# Substitutions in a nanobody designed against an EAL domain-containing protein

The target was an EAL domain-containing protein from Alphaproteobacteria, possibly a single domain of it.

Target sequence: MHEKIQEGFDVFLHDGDDSVGAVRRVHRHGIMVYVEDAGDYDVPVAAIVDVDAEKVILDAGKLDPKMLDAIRRRHRDEDPKLVG

Starting nanobody (VHH), numbered sequentially: EVQLVESGGGVVQPGRSLRLSCAASGFPFSYYPMHWVRQAPGKGLEWIGNILPSGTTNYNPSLKSLVTISRDDSTNTLYLQMNSLRAEDTAIYYCARGRPFSTRPDSNPNTFRSWGKGTLVTVSS

In silico complex, binder last:
Amino acid sequence: MHEKIQEGFDVFLHDGDDSVGAVRRVHRHGIMVYVEDAGDYDVPVAAIVDVDAEKVILDAGKLDPKMLDAIRRRHRDEDPKLVG
Amino acid sequence: EVQLVESGGGVVQPGRSLRLSCAASGFPFSYYPMHWVRQAPGKGLEWIGNILPSGTTNYNPSLKSLVTISRDDSTNTLYLQMNSLRAEDTAIYYCARGRPFSTRPDSNPNTFRSWGKGTLVTVSS
């Protein structure tokens, strides 16, 4: 069941347990996602797997590699024992 | 680096007012709901209220008449105004940031991951 995407919805990767950010802006052909502490990235409609309970689930395989790198960098920096 | 630094605490007489500040840096302050939380000696965390990016405020109903939360996005500063202070308001006061762009009330302090170190307010003669 898909609901209409709105600004402020939490954003997750399909296999991820933690929010990676939030919907910053909604466009006709995609969304802009604020990746927490990294910045804004455009996400095409094709990358949206599901929208439910004010959450947007994304397919990592269809995201800009720069966005994926930003997501990984955020998680690495937040866990200092795992920072290489 | 995300930093939240509270200030304005100290010793104040009952019945007086006090304004606390929280200086934020290292993140886009205007994107985040900001929260005030306090912890009295020997007690758990008590959510005071928040202010959303829109400027909308939500308050703990038991404190609503005593507090006002405001923000200044141009100086990255969160404020807590407290009036008619009582001995039971003695606590460490913390600011915390919520989920970016959230439009939902979120009064559960256990979910906040970015906190200041706190500022002590002692209400005493």

All structures and outcomes described here were computed, and none was confirmed by experiment.

## 1. Y31H

Tyr31, in the binder's CDR1, packed against Tyr34 on a target strand. With histidine in its place, the variant was predicted to bind worse. It could not be placed confidently on the target, so its contacts were unknown. The smaller, more polar imidazole may have been a poorer partner for the target's aromatic ring.

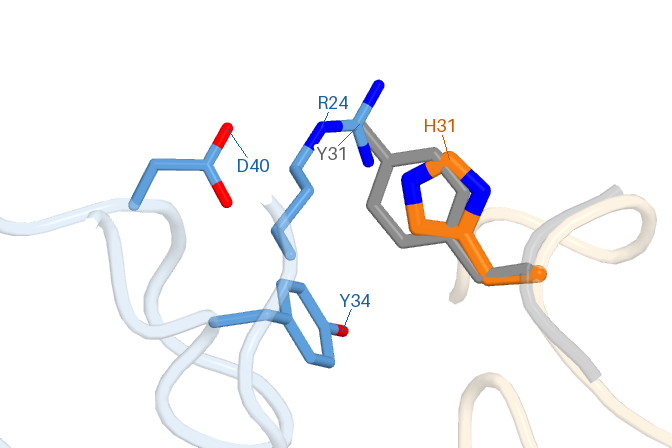
Binder substitution Y31H with target Arg24, Tyr34 and Asp40, showing the old side chain in gray, the new one in orange and target residues in blue. Throughout, dashed lines are the polar contacts of just the one model drawn; the discussion ignores those that don't recur across predictions.

## 2. Y31F

Phenylalanine removed only the hydroxyl from the binder ring resting on target Tyr34. Predicted binding was essentially unchanged, and the parent was retained. Phe31 lay against target Arg24 and Tyr34, while binder Pro28 and Tyr32 lost their packing with Tyr34. The hydroxyl thus seemed dispensable in this parent.

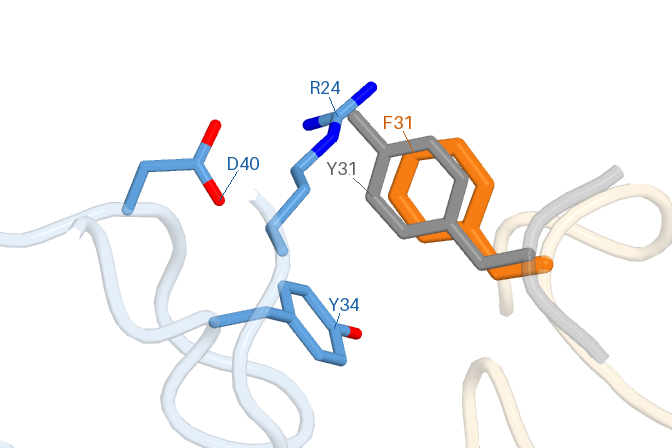
Binder substitution Y31F with target Arg24, Tyr34 and Asp40.

## 3. Y31S

Small, polar serine replaced binder Tyr31 opposite target Tyr34. This variant came out far behind in the prediction. No reliable binding arrangement emerged, plausibly because serine offered a hydroxyl without the ring's reach or packing surface.

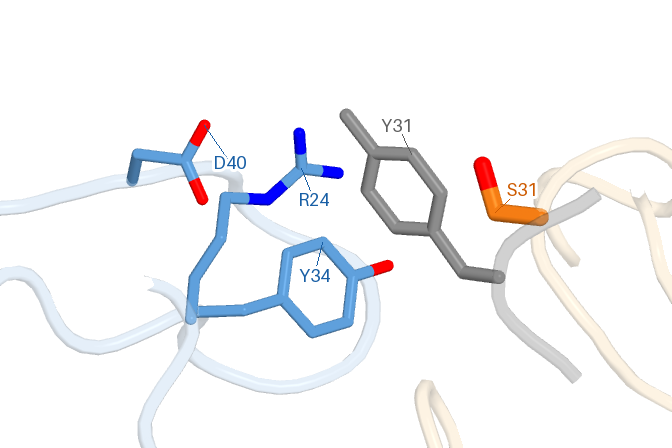
Binder substitution Y31S beside target Arg24, Tyr34 and Asp40.

## 4. Y31V

The same binder tyrosine, packed against target Tyr34, was exchanged for valine. Predicted binding was greatly reduced, and the binder's placement was uncertain. Hydrophobicity alone appeared insufficient, since a short, branched side chain cannot reproduce a flat aromatic face.

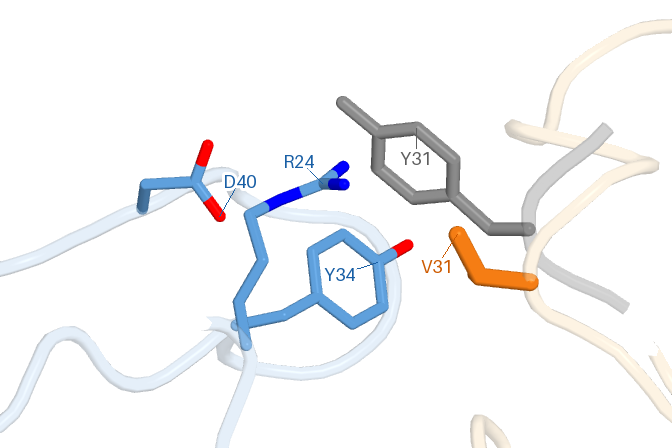
Binder substitution Y31V with target Arg24, Tyr34 and Asp40.

## 5. Y31H+P109L+T111H

Histidine at binder position 31, where tyrosine met target Tyr34, was combined with substitutions at CDR3 Pro109 and Thr111, neither of which touched the target consistently. The variant was expected to be a weaker binder than the parent. It yielded no dependable complex and resembled Y31H alone, suggesting that the CDR3 substitutions could not compensate for the missing tyrosine.

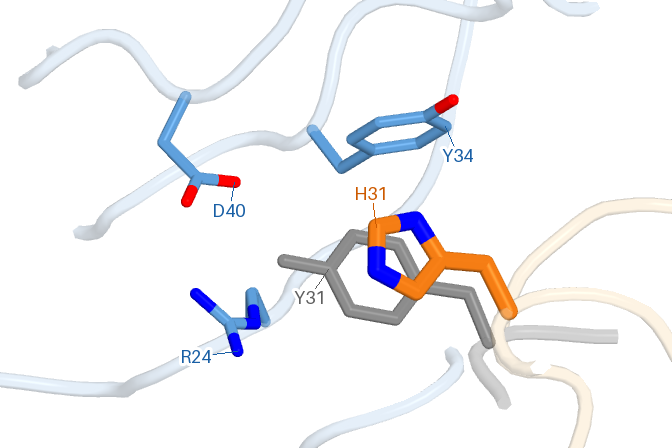
The Y31H substitution of this binder variant, with target Arg24, Tyr34 and Asp40.

## 6. R99N

Arg99 in the binder's CDR3 packed against Asp10, on a target strand, and formed a salt bridge with it. The asparagine variant was predicted to bind much more weakly, and its orientation on the target was unresolved. Being short and neutral, asparagine probably lacked both the reach and the charge that suited this carboxylate.

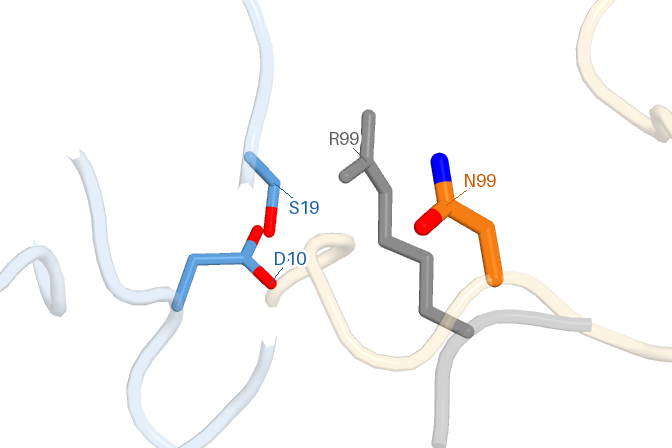
Binder substitution R99N, superimposed on the parent's pose, with target Asp10 and Ser19.

## 7. T103R+P109L+T111H

Binder Thr103, Pro109 and Thr111, all in CDR3, had no persistent target contacts. Replacing them together improved predicted binding, and this variant became the parent.

Arg103 only grazed target Glu7, and Leu109 and His111 made no lasting contact, but the binder shifted on the target. Its Arg99 and Arg113 gained salt bridges to target Asp18, and Arg113 hydrogen-bonded to the backbone of target Ser19. Binder Pro28 and Tyr32 ceased packing against target Tyr34. Added positive charge may have suited the acidic surface, or removing proline may have let the loop settle differently. No individual substitution could be credited.

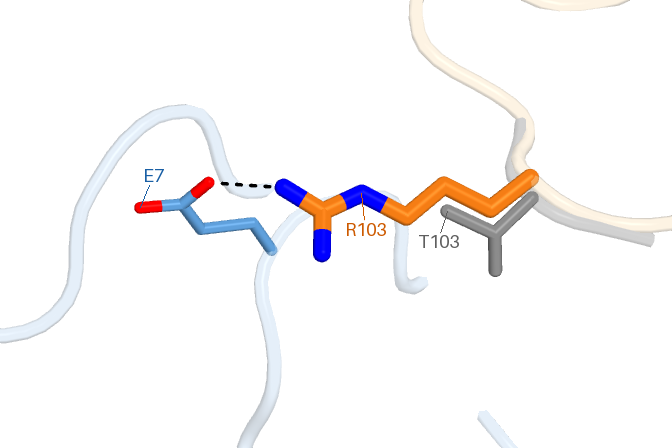
Binder substitution T103R with target Glu7.

## 8. R99N

In the new parent, binder Arg99 formed salt bridges with target Asp10 and Asp18. Asparagine here came out behind in the prediction. Asn99 held no stable contact, and the bridge from binder Arg113 to target Asp18 also disappeared. Arg99 therefore seemed to support a wider network of charge pairs.

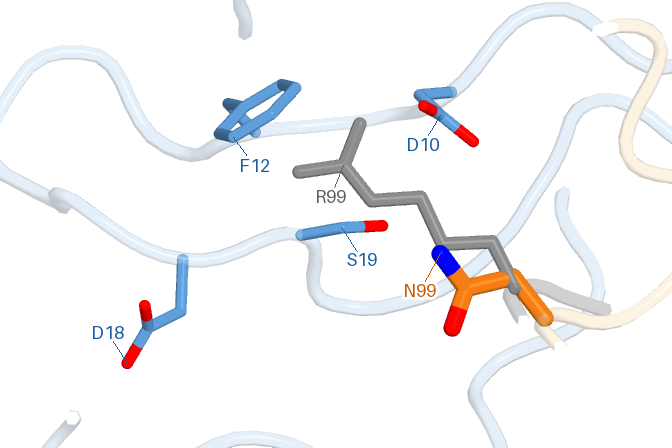
Binder substitution R99N with target Asp10, Phe12, Asp18 and Ser19.

## 9. Y31H

Binder Tyr31, now resting against both Arg24 and Tyr34 of the target, was again changed to histidine. The variant was predicted to bind more weakly. His31 made only marginal contact with either residue, consistent with a ring too small to cover this patch.

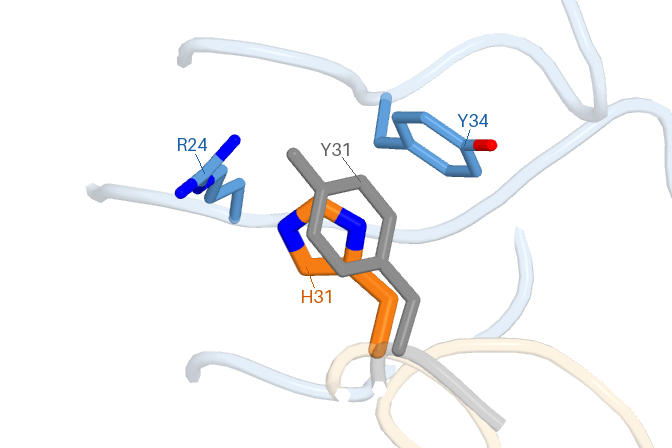
Binder substitution Y31H with target Arg24 and Tyr34.

## 10. P33A

Pro33 followed the binder's CDR1 tyrosines and had no regular contact with the target. The alanine variant was predicted to bind more tightly and was carried forward. Ala33 did not engage the target either, but binder Tyr32 regained its packing against target Tyr34, and binder Arg99 settled against target Ser19. Releasing proline's backbone constraint may have helped the contacting residues fit.

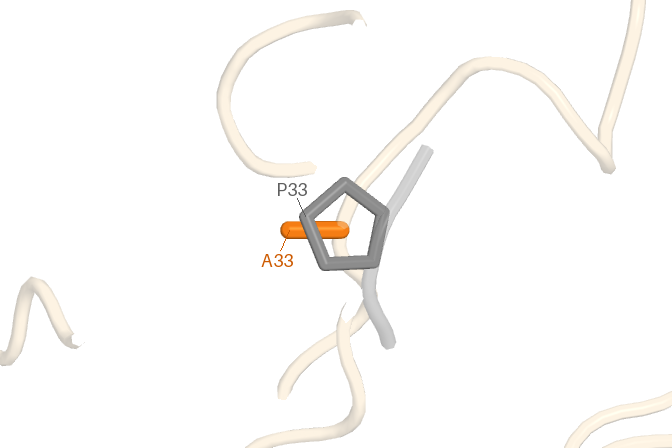
Binder substitution P33A, with no target residue near enough to draw.

## 11. R97Y+R99H+R104H

Three of the binder's CDR3 arginines were replaced together. Arg97 had formed salt bridges with target Glu36 and Asp37, Arg99 with Asp10 and Asp18, and Arg104 with Glu54. The result was expected to be a far weaker binder, and no trustworthy pose was found. Tyrosine and largely neutral histidine presumably could not sustain these charge pairs, although their separate effects were not resolved.

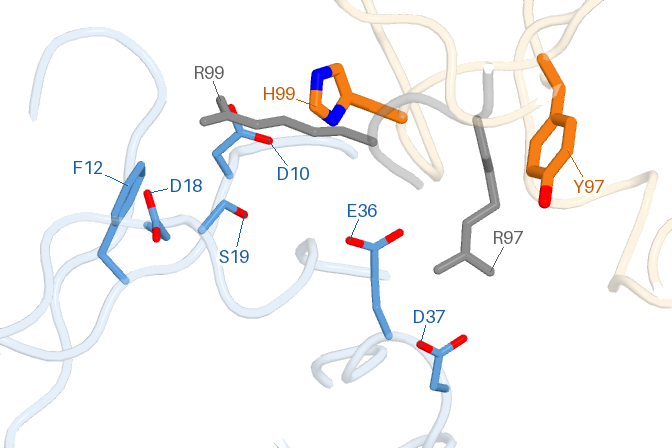
Binder substitutions R99H and R97Y with target Asp10, Phe12, Asp18, Ser19, Glu36 and Asp37.

## 12. Y31H

In the parent carrying Ala33, binder Tyr31 hydrogen-bonded to target Arg24 and packed against Arg24 and Tyr34. Predicted binding was reduced by histidine, which merely brushed those residues.

Elsewhere, binder Tyr32, Ser102 and Arg103 gained hydrogen bonds to the target's Asp37 backbone, Asp10 and Gly8 backbone, respectively. However, binder Tyr32 and Phe101 lost their respective packing with target Tyr34 and Ala22, and binder Arg104 lost its bridge to target Glu54. The new bonds apparently did not offset these losses.

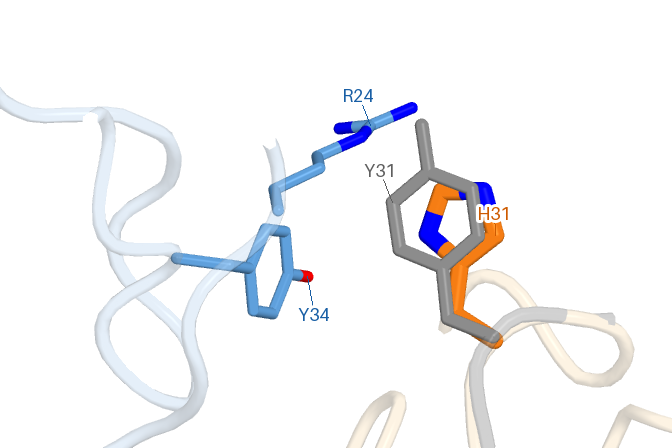
Binder substitution Y31H beside target Arg24 and Tyr34.

## 13. R97H+R103Y+R113W

Binder Arg97 paired with target Glu36 and Asp37, while Arg103 hydrogen-bonded to target Gln6 and the Glu7 backbone and lay against Gly8. Binder Arg113 bridged to target Asp18 but sat near the like-charged Arg74 of a target helix. Replacing all three put the variant far behind in the prediction, with no well-defined placement. Any relief of repulsion was probably outweighed by the loss of salt bridges and hydrogen bonds.

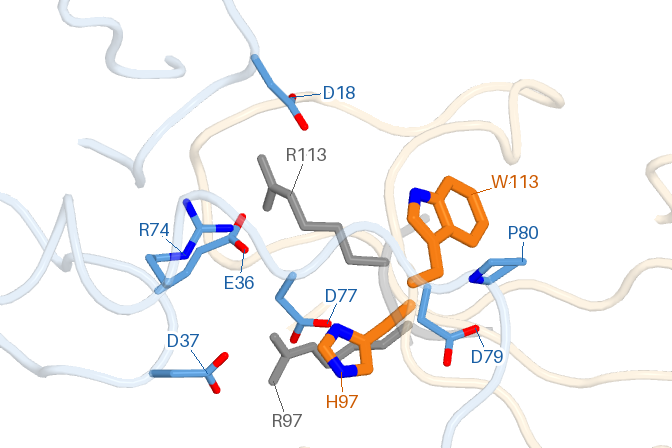
Binder substitutions R113W and R97H, superimposed on the parent's pose, with target Asp18, Glu36, Asp37, Arg74, Asp77, Asp79 and Pro80.

## 14. P53V

Pro53, in the binder's CDR2, made no sustained target contact. The valine variant came out ahead in the prediction and became the parent. Val53 likewise had no steady partner, but binder Tyr32 gained a hydrogen bond to the backbone of target Asp37. An indirect adjustment of the loops was plausible, though the contacts did not show how it arose.

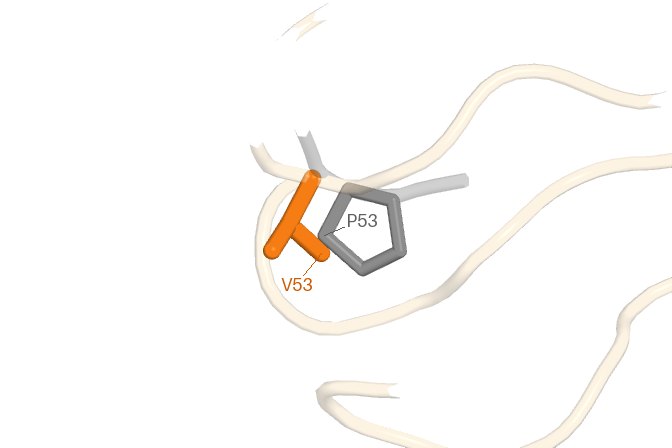
Binder substitution P53V, with no target residue close enough to show.

## 15. Y31P+R103H+R104T

Binder Tyr31 engaged target Arg24 and Tyr34, Arg103 lay along target Gln6 to Gly8, and Arg104 formed salt bridges with target Asp10 and Glu54. With all three substituted, the variant was predicted to bind much worse. Its contacts could not be assigned with confidence. Loss of the aromatic ring, a new backbone constraint and reduced positive charge could each have contributed.

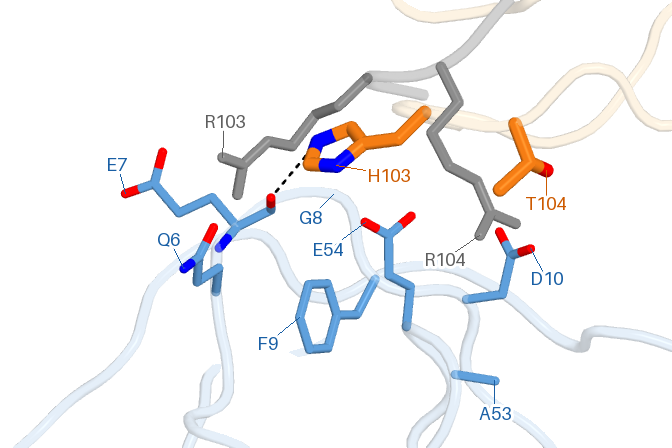
Binder substitutions R103H and R104T with target Gln6, Glu7, Gly8, Phe9, Asp10, Ala53 and Glu54.

## 16. F27Y+Y32F+P100A

In the binder's CDR1, Phe27 skimmed target Asp37, while Tyr32 packed against target Tyr34 and Glu36 and hydrogen-bonded to Tyr34 and the Asp37 backbone. Pro100 in CDR3 rested on target Gly21 and Tyr34. Predicted binding was sharply reduced when all three were changed.

Tyr27 remained peripheral, and Phe32 kept its packing without the hydrogen bonds. Ala100 packed against target Tyr34 and Glu36 and made a backbone hydrogen bond to Glu36, which lost its salt bridge with binder Arg97. The missing hydroxyl or a looser CDR3 may have disturbed the fit around this acidic loop, but neither was tested alone.

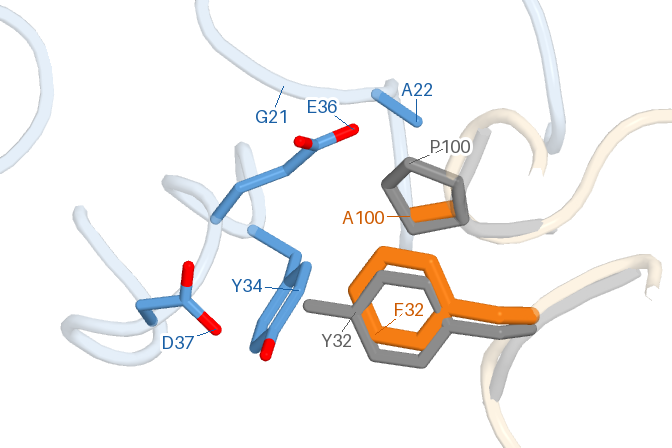
Binder substitutions P100A and Y32F with target Gly21, Ala22, Tyr34, Glu36 and Asp37.

## 17. D106N

Asp106, a binder CDR3 residue without consistent target contact, was converted to its neutral amide. Predicted binding stayed about the same, and the substitution was not kept. Asn106 found no stable partner, and binder Tyr32 lost its hydrogen bond to the target's Asp37 backbone. The charge was perhaps too distant from the interface to matter.

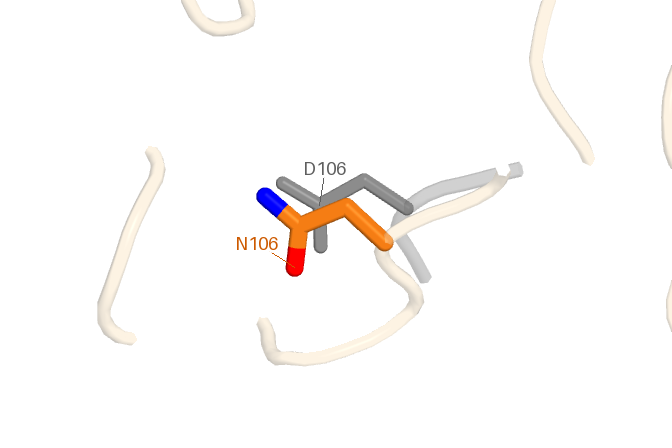
Binder substitution D106N, with no target residue within drawing range.

## 18. Y31W+R99K+P100R

Binder Tyr31 contacted target Arg24 and Tyr34, Arg99 bridged to target Asp10 and lay against Ser19, and Pro100 covered target Gly21 and Tyr34. The triple variant was expected to be a much weaker binder, and no convincing complex was obtained. Although aromaticity at 31 and charge at 99 were preserved, tryptophan's bulk, lysine's different bonding geometry or a long arginine in proline's compact site could have spoiled the fit.

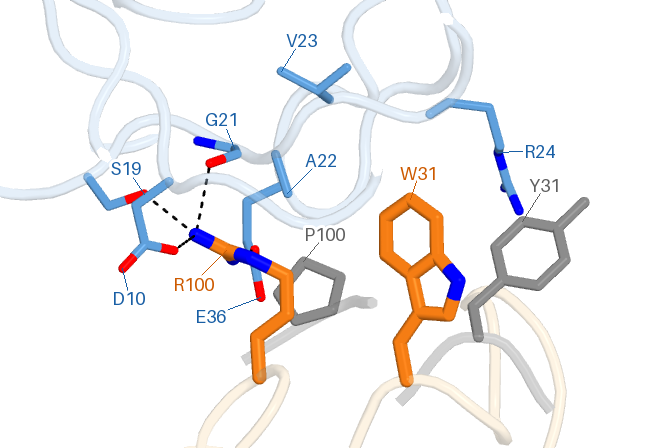
Binder substitutions P100R and Y31W with target Asp10, Ser19, Gly21, Ala22, Val23, Arg24 and Glu36.

## Final design and target preferences

The best design was variant 14, which carried P33A+P53V+T103R+P109L+T111H. It was predicted to bind far better than the starting nanobody, with moderate confidence in the modelled interface.

Final sequence: EVQLVESGGGVVQPGRSLRLSCAASGFPFSYYAMHWVRQAPGKGLEWIGNILVSGTTNYNPSLKSLVTISRDDSTNTLYLQMNSLRAEDTAIYYCARGRPFSRRPDSNLNHFRSWGKGTLVTVSS

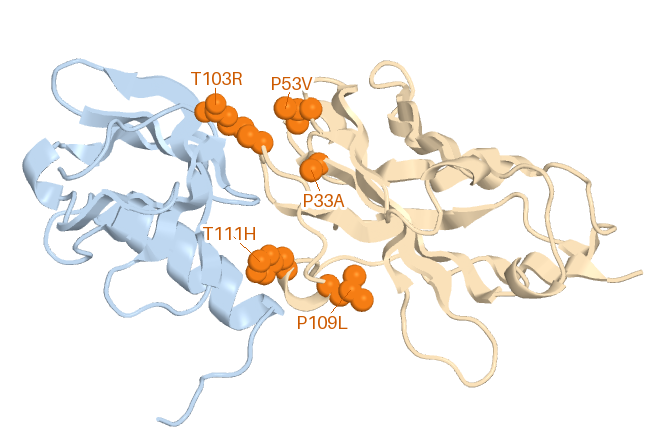
The final complex, with the target in pale blue, the binder in pale orange and side chains differing from the start as orange spheres.

The predictions favored a binder combining ring packing around target Arg24 and Tyr34 with arginines facing the surrounding acidic residues. Binder position 31 did best with tyrosine or, in the starting design, phenylalanine. Binder Tyr32, Pro100 and Phe101 completed the packing, although the first two were changed only in combination and Phe101 was never varied.

In the binder's CDR3, Arg97 paired with target Glu36 and Asp37, Arg99 with Asp10, Arg104 with Asp10 and Glu54, and Arg113 with Asp18, while Arg103 hydrogen-bonded to target Gln6 and Glu7. The case for a long, positive side chain was clearest at 99, the only one of these positions substituted alone.

Overall, the predictions disfavored histidine, serine or valine at binder position 31, removal of the interface arginines, and simultaneous changes to several contacting residues. They favored preserving those contacts while altering loop positions that lacked them, most clearly by replacing binder Pro33 with alanine and Pro53 with valine.